# A minibinder against a YceI-like protein: design review

The target is a lipid/polyisoprenoid-binding YceI-like domain-containing protein, and the binder is a 63-residue minibinder.

Target sequence: MQLSTTLSRIVIGAALAAGAQAALAQQQLVPAQSEVQFTARQMGVPLEGQFKKFSAQVAFDPAKLATSKIAFTVDTGSATLGSRETDAELPKPAWFNVPKFPQAQFVSSSIKALGGGKFEVAGALTIKGNSQNVVVPVTLTQNGTTTTATGALPIKRLAFKIGENEWADTSMVADDVQVKFKLALTGIGKL

Starting binder: SFILLEGYAEVKKVFKDEGLSDKELRKIFIQLAKKYPNAELEEFAKKVEEAKKSGTYKEMLKQ

The two are predicted to dock like this:
């Protein structure tokens, strides 16, 4: 009788823990409906690129922004400018140095609502081992069960040591790079 | 115009037999790219070949 009672208490505790994990797993990025793009300028001419591989860990409650957290990860080896010759150079030490820095990461520190589905997401952006505090303007729109996060972020590539040596000449490649994203998410509550 | 890293690949190809370092190849590329900023890739490739054949690239290495 005593052994039976003890076993019942252990089973109940395990069920509660499993329920909490299931709730967290409901917020997910849908990569096939998502894009991460960048625009660099070469001698004044815009050049469009993208990252083909990325992931997110999203714990976002629009009613509880103070406890919400976002981590976004990009595979630096997935960067492409649309040509084999360019894509052969981007992994090298002067650019992303992919063998040493296979991932770039953004980790949120705070989220502010601006109204109308607009937010400011503050956090640390780390690329090539260099971190910068940034504020990311994000617009959320919802259609059915899908939430789409869109935004743009200007960065200074030389602050991250992207394009070193002779490539650091900003008359060749501008320091300003525009990052644009469209992220499809599921499991986000109604705004 | 052309993607800069495509033009750099052209310089590496044309000069592969000259025993130049990566730094020397970048110097040649940057000077030629600045000299011909409006060239398309085919015209740029011709300018790279001309610089090799004439030996004018040697002045670029003195910079």
């Amino acid at each position: 009788m005593q052994l039976s009672t003890t076993l019942s208490r252990i089973v109940i505790g395990a069920a509660l823990a499993a329920g909490a994990q299931a709730a967290l797993a409901q917020q997910q990025l849908v990569p096939a409906q998502s894009e991460v793009q960048f625009t660099a300028r070469q001698m004044g001419v815009p050049l469009e690129g993208q990252f083909k591989k990325f992931s997110a860990q999203v714990a976002f409650d629009p009613a509880k922004l103070a406890t919400s957290k976002i981590a976004f990860t990009v595979d630096t080896g997935s960067a492409t400018l649309g040509s084999r010759e360019t894509d052969a150079e981007l992994p090298k030490p002067a650019w992303f140095n992919v063998p040493k820095f296979p991932q770039a990461q953004f980790v949120s520190s705070s989220i502010k609502a601006l109204g109308g589905g607009k937010f400011e997401v503050a956090g640390a952006l780390t690329i090539k081992g260099n971190s910068q505090n940034v504020v990311v303007p994000v617009t959320l729109t919802q259609n059915g069960t899908t939430t789409t996060a869109t935004g743009a972020l200007p960065i200074k590539r030389l602050a991250f040591k992207i394009g070193e040596n002779e490539w650091a000449d900003t008359s060749m490649v501008a320091d300003d790079v525009q990052v644009k994203f469209k992220l499809a998410l599921t499991g986000i509550g109604k705004l | 115009s052309f993607i800069l890293l495509e033009g750099y690949a052209e310089v590496k190809k044309v000069f592969k037999d000259e025993g130049l370092s990566d730094k020397e190849l970048r110097k040649i590329f940057i000077q030629l790219a600045k000299k011909y900023p409006n060239a398309e890739l085919e015209e740029f490739a011709k300018k790279v070949e001309e610089a090799k054949k004439s030996g004018t690239y040697k002045e670029m290495l003195k910079q």

The site on the target combines strand residues such as Gln42 and Leu47, a helix carrying Glu85, Thr86 and Glu89, and several loops. One loop mixes acidic Glu166 and Asp169 with hydrophobic Trp167 and Met172. The binder faces this surface with its N-terminus and first two helices.

All structures and outcomes here are computed predictions, and none comes from an experiment. Each round alters the running best, initially the starting binder, and is judged against it.

## The two helices and the surface around target Trp167

Round 1 changes binder Glu6 to His and Lys34 to Trp. Glu6, in helix 1, hydrogen-bonds to target Ser83 and lies near the like charge of Glu85. Lys34, in helix 2, forms a salt bridge with target Asp169 and touches Met172. After these replacements, the binder is predicted to bind far more loosely, and neither is kept. The variant cannot be placed reliably on the target. Disrupting the polar contacts or adding a bulky ring could each be responsible.

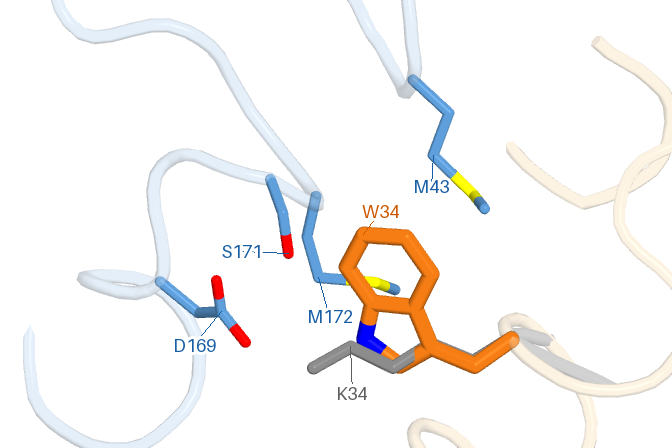
Lys34 to Trp, laid onto the earlier design's pose, with the old side chain gray, the new one orange, and target Met43, Asp169, Ser171 and Met172 blue. Each close-up shows one of several predicted models, with close polar atoms joined by dashes; the discussion ignores those that don't recur across predictions.

Round 2 changes binder Tyr8 to Arg and Phe29 to Leu. The two rings, one from each helix, rest against target Trp167. Following these replacements, the binder is expected to bind much less tightly, so the starting binder stands. No dependable arrangement of the complex emerges. Removing both aromatic neighbours of the tryptophan, and putting a charge in place of one, may leave it poorly covered.

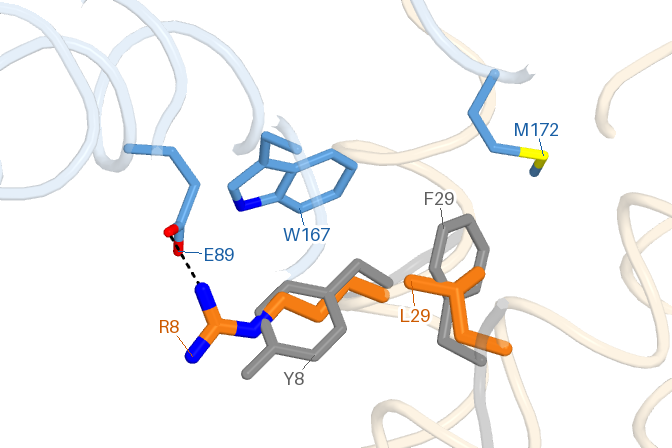
Tyr8 to Arg and Phe29 to Leu, with target Glu89, Trp167 and Met172.

Round 3 changes Arg26 to Met and Ile30 to Lys in binder helix 2. Arg26 lies against target Trp167 and forms a salt bridge with Glu166, while Ile30 touches target Glu166 and Met172. The pair greatly improves predicted binding and is carried forward.

Met26 keeps contact with target Glu166 and Trp167. Lys30 touches target Met172 and takes over the Asp169 salt bridge from binder Lys34, which leaves Met172 for target Met43. Binder Leu4 also gains target Met43 and Trp167. A nonpolar chain beside the tryptophan and a positive charge beside the aspartate plausibly match this loop better, though their contributions cannot be separated.

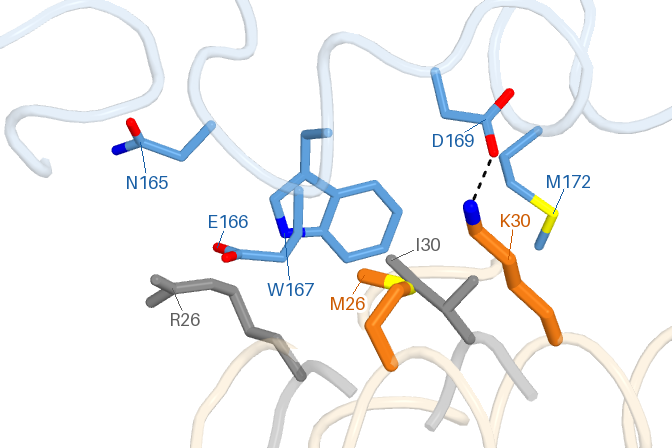
Arg26 to Met and Ile30 to Lys, with target Glu166, Trp167, Asp169 and Met172.

Round 4 changes binder Phe29 to Leu alone. In the running best, this ring touches target Met172. After the replacement, the binder is predicted to bind about as before, and Phe29 stays. Leu29 only grazes target Trp167, which suggests that the ring adds little in this setting.

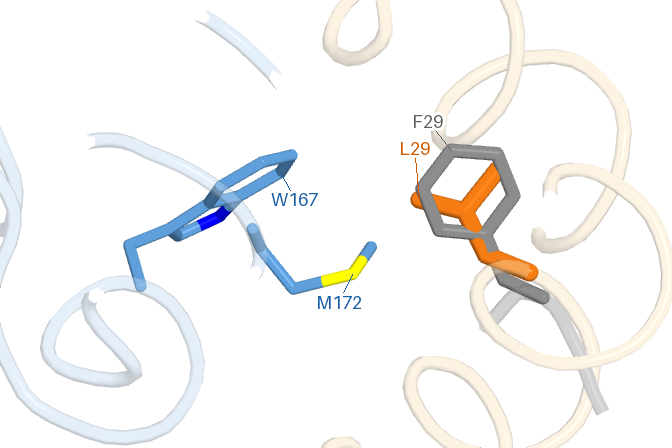
Phe29 to Leu, with target Trp167 and Met172.

Round 5 changes Leu5 to Trp and Tyr8 to Leu in binder helix 1. Leu5 sits among target Thr86, Glu89, Trp95 and Trp167, and Tyr8 also meets Trp167. Following these replacements, the binder is expected to bind far less tightly, and both are dropped.

Trp5 keeps the old neighbours and reaches target Leu81 and Leu90 too. Leu8 still touches target Trp167, but binder Leu4 loses target Met43. Extra contacts need not mean a better fit: the indole may crowd its site, or leucine may be a poor substitute for the tyrosine ring.

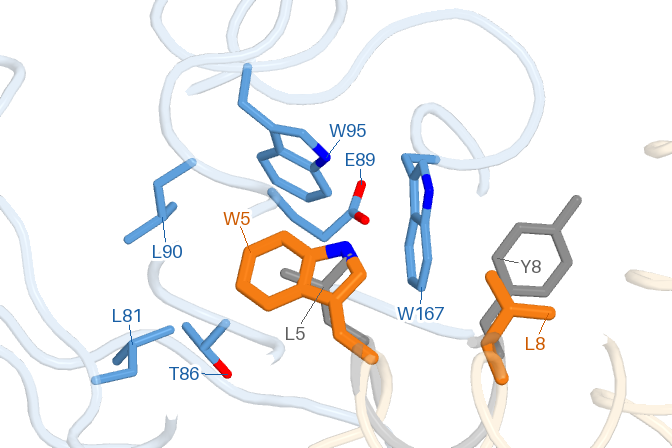
Leu5 to Trp and Tyr8 to Leu, with target Leu81, Thr86, Glu89, Leu90, Trp95 and Trp167.

## The end of helix 2 and the adjoining loop

Round 6 changes binder Pro37 to Ile. This loop proline has no consistent partner on the target. The replacement improves predicted binding and joins the running best.

Ile37 and binder Ala33 now both touch target Met43. Binder Met26 gains target Met172, and binder Lys30 gains a salt bridge to target Glu166. The branched side chain probably extends the hydrophobic interface, and removing proline may also let the helix settle differently.

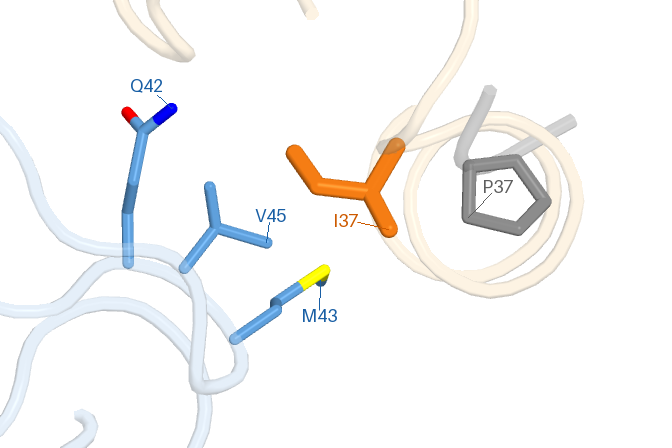
Pro37 to Ile, with target Gln42, Met43 and Val45.

Round 7 changes binder Ala33 to Trp, where helix 2 meets target Met43. After the replacement, the binder is predicted to bind far more loosely, so alanine stays. Trp33 still touches Met43, while binder Lys12 forms a salt bridge with target Glu89 and approaches the like charge of target Lys92. These contacts do not clearly explain the loss. The large ring may wedge apart surfaces that a methyl group allows to close.

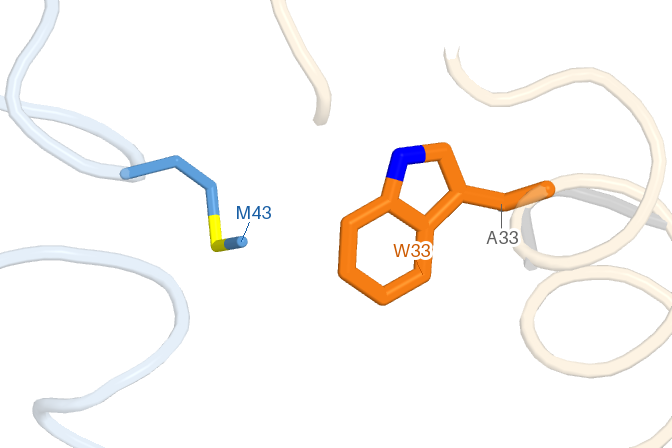
Ala33 to Trp beside target Met43, with the old binder laid onto the new pose.

## The N-terminus and the start of helix 1

Round 8 changes binder Ser1 to Pro. The serine only brushes target Gln42 and Val45. Following the replacement, the binder is expected to bind about as tightly as the running best, which is retained. Pro1 makes no lasting contact, so this terminal position probably contributes little.

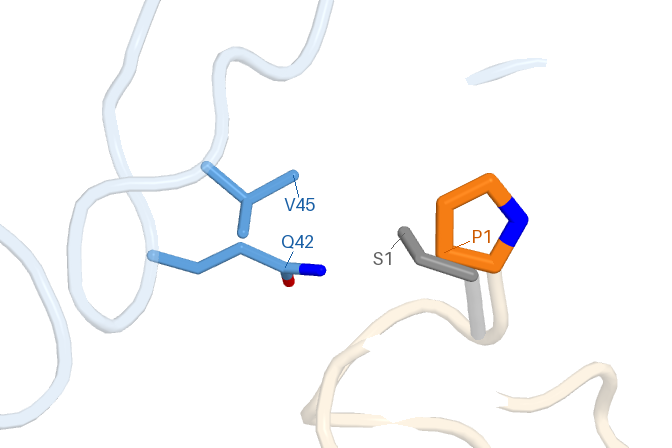
Ser1 to Pro, with target Gln42 and Val45.

Round 9 changes Phe2 to Ile and Ile3 to Thr in the binder's N-terminal loop. Phe2 makes a backbone hydrogen bond to target Gln42, and Ile3 nestles against target Leu47 and Thr86. The pair impairs predicted binding and is set aside.

The backbone bond survives. Thr3 keeps both neighbours and adds a hydrogen bond to target Thr86, while binder Glu6 loses its packing against target Ser83. The new bond may not repay the lost nonpolar surface, although the replacement at position 2 could also contribute.

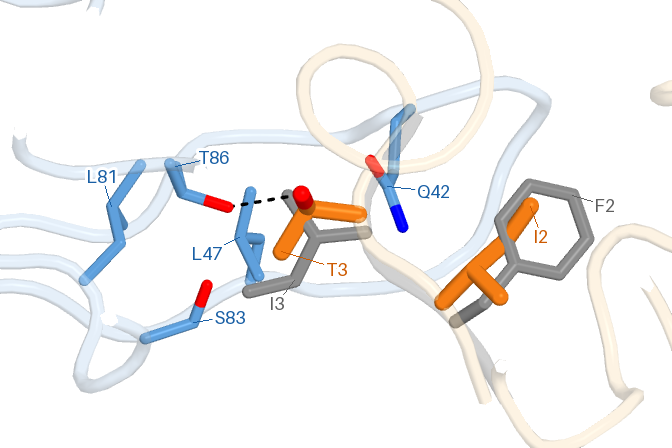
Phe2 to Ile and Ile3 to Thr, with target Gln42, Leu47, Ser83 and Thr86.

Round 10 changes binder Leu5 to His, amid target Thr86, Glu89, Trp95 and Trp167. After the replacement, the binder is predicted to bind more loosely, and leucine stays. His5 touches the same residues, so the likely cause is its chemistry or shape. A flat, polar imidazole may suit the space beside two tryptophans less well than leucine does.

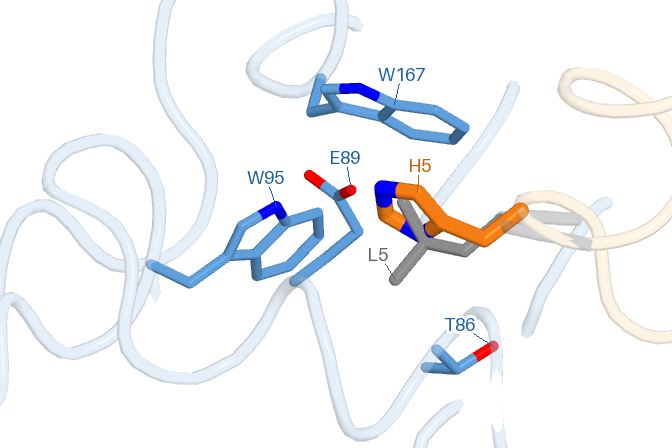
Leu5 to His, with target Thr86, Glu89, Trp95 and Trp167.

## The helix faces beside target Met172

Round 11 changes binder Leu4 to Phe and Phe29 to Leu. Leu4 makes a backbone hydrogen bond to target Gln42 and lies against Gln42, Trp167 and Met172. Phe29 also touches Met172. Following these replacements, the binder is expected to bind more tightly, and both are carried forward.

Phe4 keeps the leucine's contacts and adds target Met43, while Leu29 stays against Met172. Target Glu166 gains a hydrogen bond and packing from binder Tyr8, loses its salt bridge to binder Lys30, and now lies near the like charge of binder Asp22. Binder Glu6 loses packing against target Ser83. Since Phe29 to Leu made little difference on an earlier background, the gain probably comes from Phe4 filling the hydrophobic patch, though the two may cooperate.

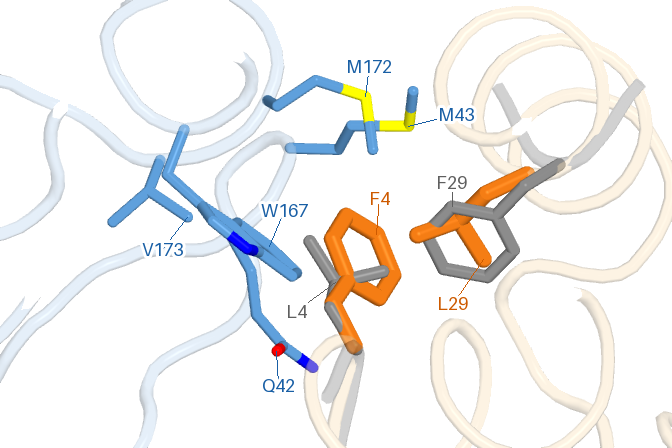
Leu4 to Phe and Phe29 to Leu, with target Gln42, Met43, Trp167 and Met172.

Round 12 changes binder Met26 to Asn. The methionine spans target Glu166, Trp167 and Met172. The replacement impairs predicted binding and is not kept. Asn26 reaches only Glu166, which loses packing from binder Tyr8 and Asp22. Although binder Leu29 picks up target Trp167, the short polar amide probably leaves the hydrophobic part of this loop less well covered.

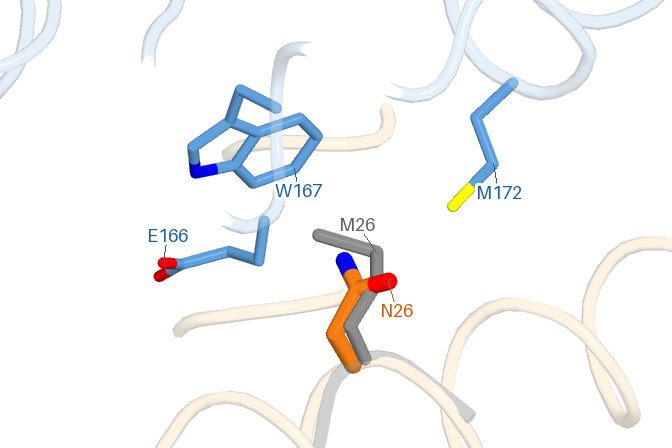
Met26 to Asn, with target Glu166, Trp167 and Met172.

## The N-terminal segment, from target Leu47 to Trp167

Round 13 changes binder Phe2 to Gln and Leu5 to Gln. Phe2 has its backbone bond to target Gln42, and Leu5 contacts target Thr86, Glu89, Trp95 and Trp167. After these replacements, the binder is predicted to bind far more loosely, and both are discarded. Its placement is too uncertain to assign contacts. A penalty for polarity at position 5 would agree with round 10, but Gln2 may share responsibility.

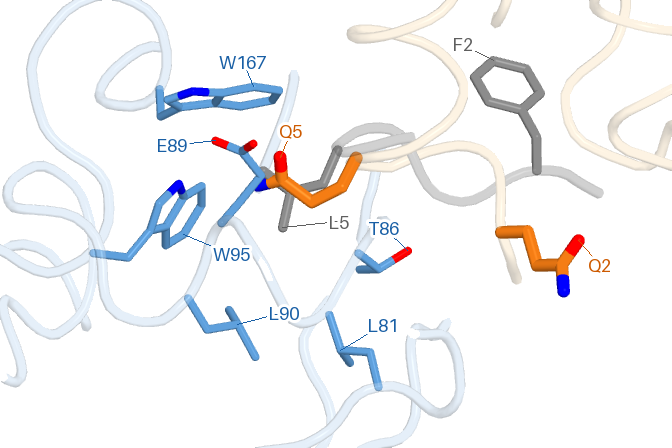
Phe2 to Gln and Leu5 to Gln, with target Thr86, Glu89, Trp95 and Trp167.

Round 14 changes binder Phe4 to Gln and Tyr8 to Arg. Phe4 contacts target Gln42, Met43, Trp167 and Met172, while Tyr8 hydrogen-bonds to target Glu166 and leans on Trp167. Following these replacements, the binder is expected to bind much less tightly, leaving the running best unchanged. The modelled complex is unreliable. Stripping two rings from the hydrophobic patch is a likely cause, as in round 2, but neither round isolates Arg8.

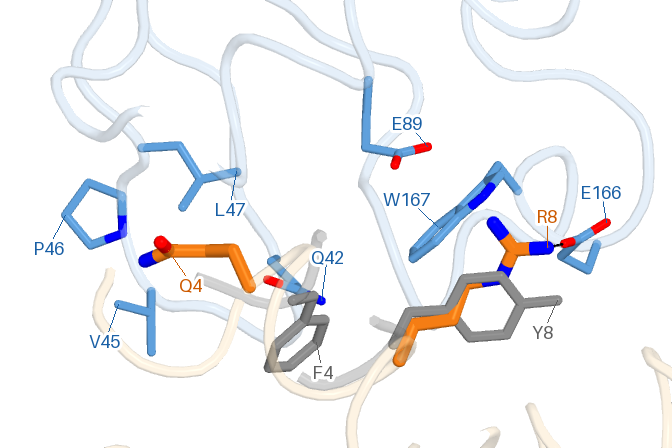
Phe4 to Gln and Tyr8 to Arg, with target Gln42, Glu89, Glu166 and Trp167.

Round 15 changes binder Ile3 to His, where the isoleucine meets target Leu47 and Thr86. The replacement impairs predicted binding, and Ile3 stays. His3 keeps both neighbours and adds target Leu81. Further away, binder Tyr8 and Asp22 lose packing against target Glu166, and binder Met26 loses target Met172. As with threonine, a more polar residue may fit poorly here, and the ring may also nudge the binder away from the loop.

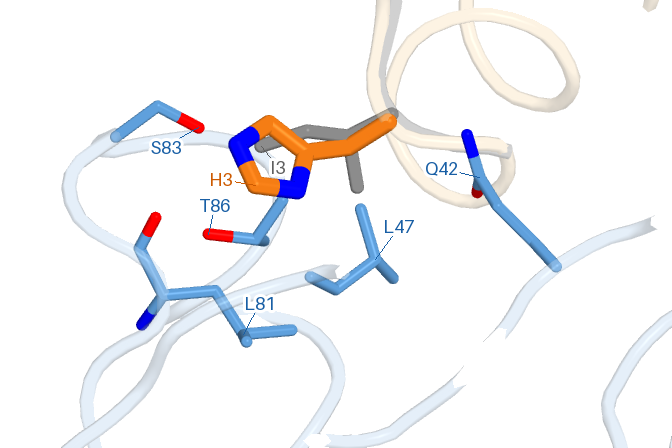
Ile3 to His, with target Leu47, Leu81 and Thr86.

## The whole interface

The best design overall is that of round 11. It carries Leu4 to Phe, Arg26 to Met, Phe29 to Leu, Ile30 to Lys and Pro37 to Ile, and is predicted to bind far more tightly than the starting binder.

Final binder: SFIFLEGYAEVKKVFKDEGLSDKELMKILKQLAKKYINAELEEFAKKVEEAKKSGTYKEMLKQ

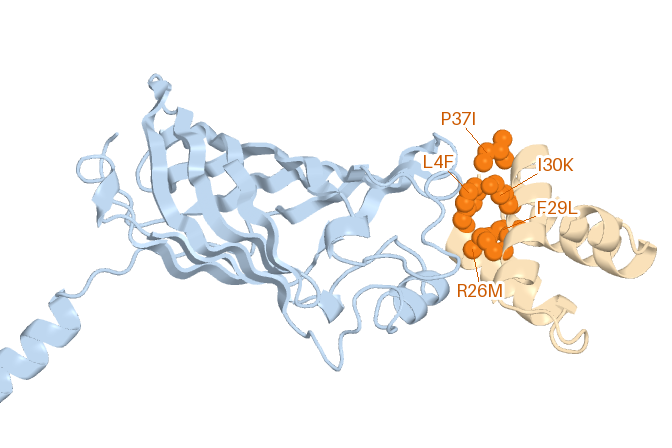
The final complex, with the target pale blue, the binder pale orange and the side chains that differ from the start as orange spheres.

The predictions favor close hydrophobic coverage of target Trp167, Met172 and Met43. On the binder, that means aromatic rings at position 4 and probably 8, a long nonpolar chain at 26, and a branched hydrophobic residue at 37, which meets target Met43 and Val45. They also favor aliphatic residues at 3 and 5, facing target Leu47 and Trp95 respectively, and a small one at 33. Positions 1 and 29 tolerate the alternatives tried.

Around this core, the favored design pairs binder Lys30 with target Asp169 and Ser171, binder Tyr8 with target Glu166, and binder Glu6 with target Ser83. Binder positions 2 and 4 make backbone hydrogen bonds to target Gln42.

The predictions argue against polar residues at 3, 5 and 26 and against bulk at 33. Evidence against Gln4, Trp5, His6, Arg8, Leu8 and Trp34 in the binder comes only from paired replacements. A side chain that reaches more of the target appears to help only when its size and polarity suit the surface it meets.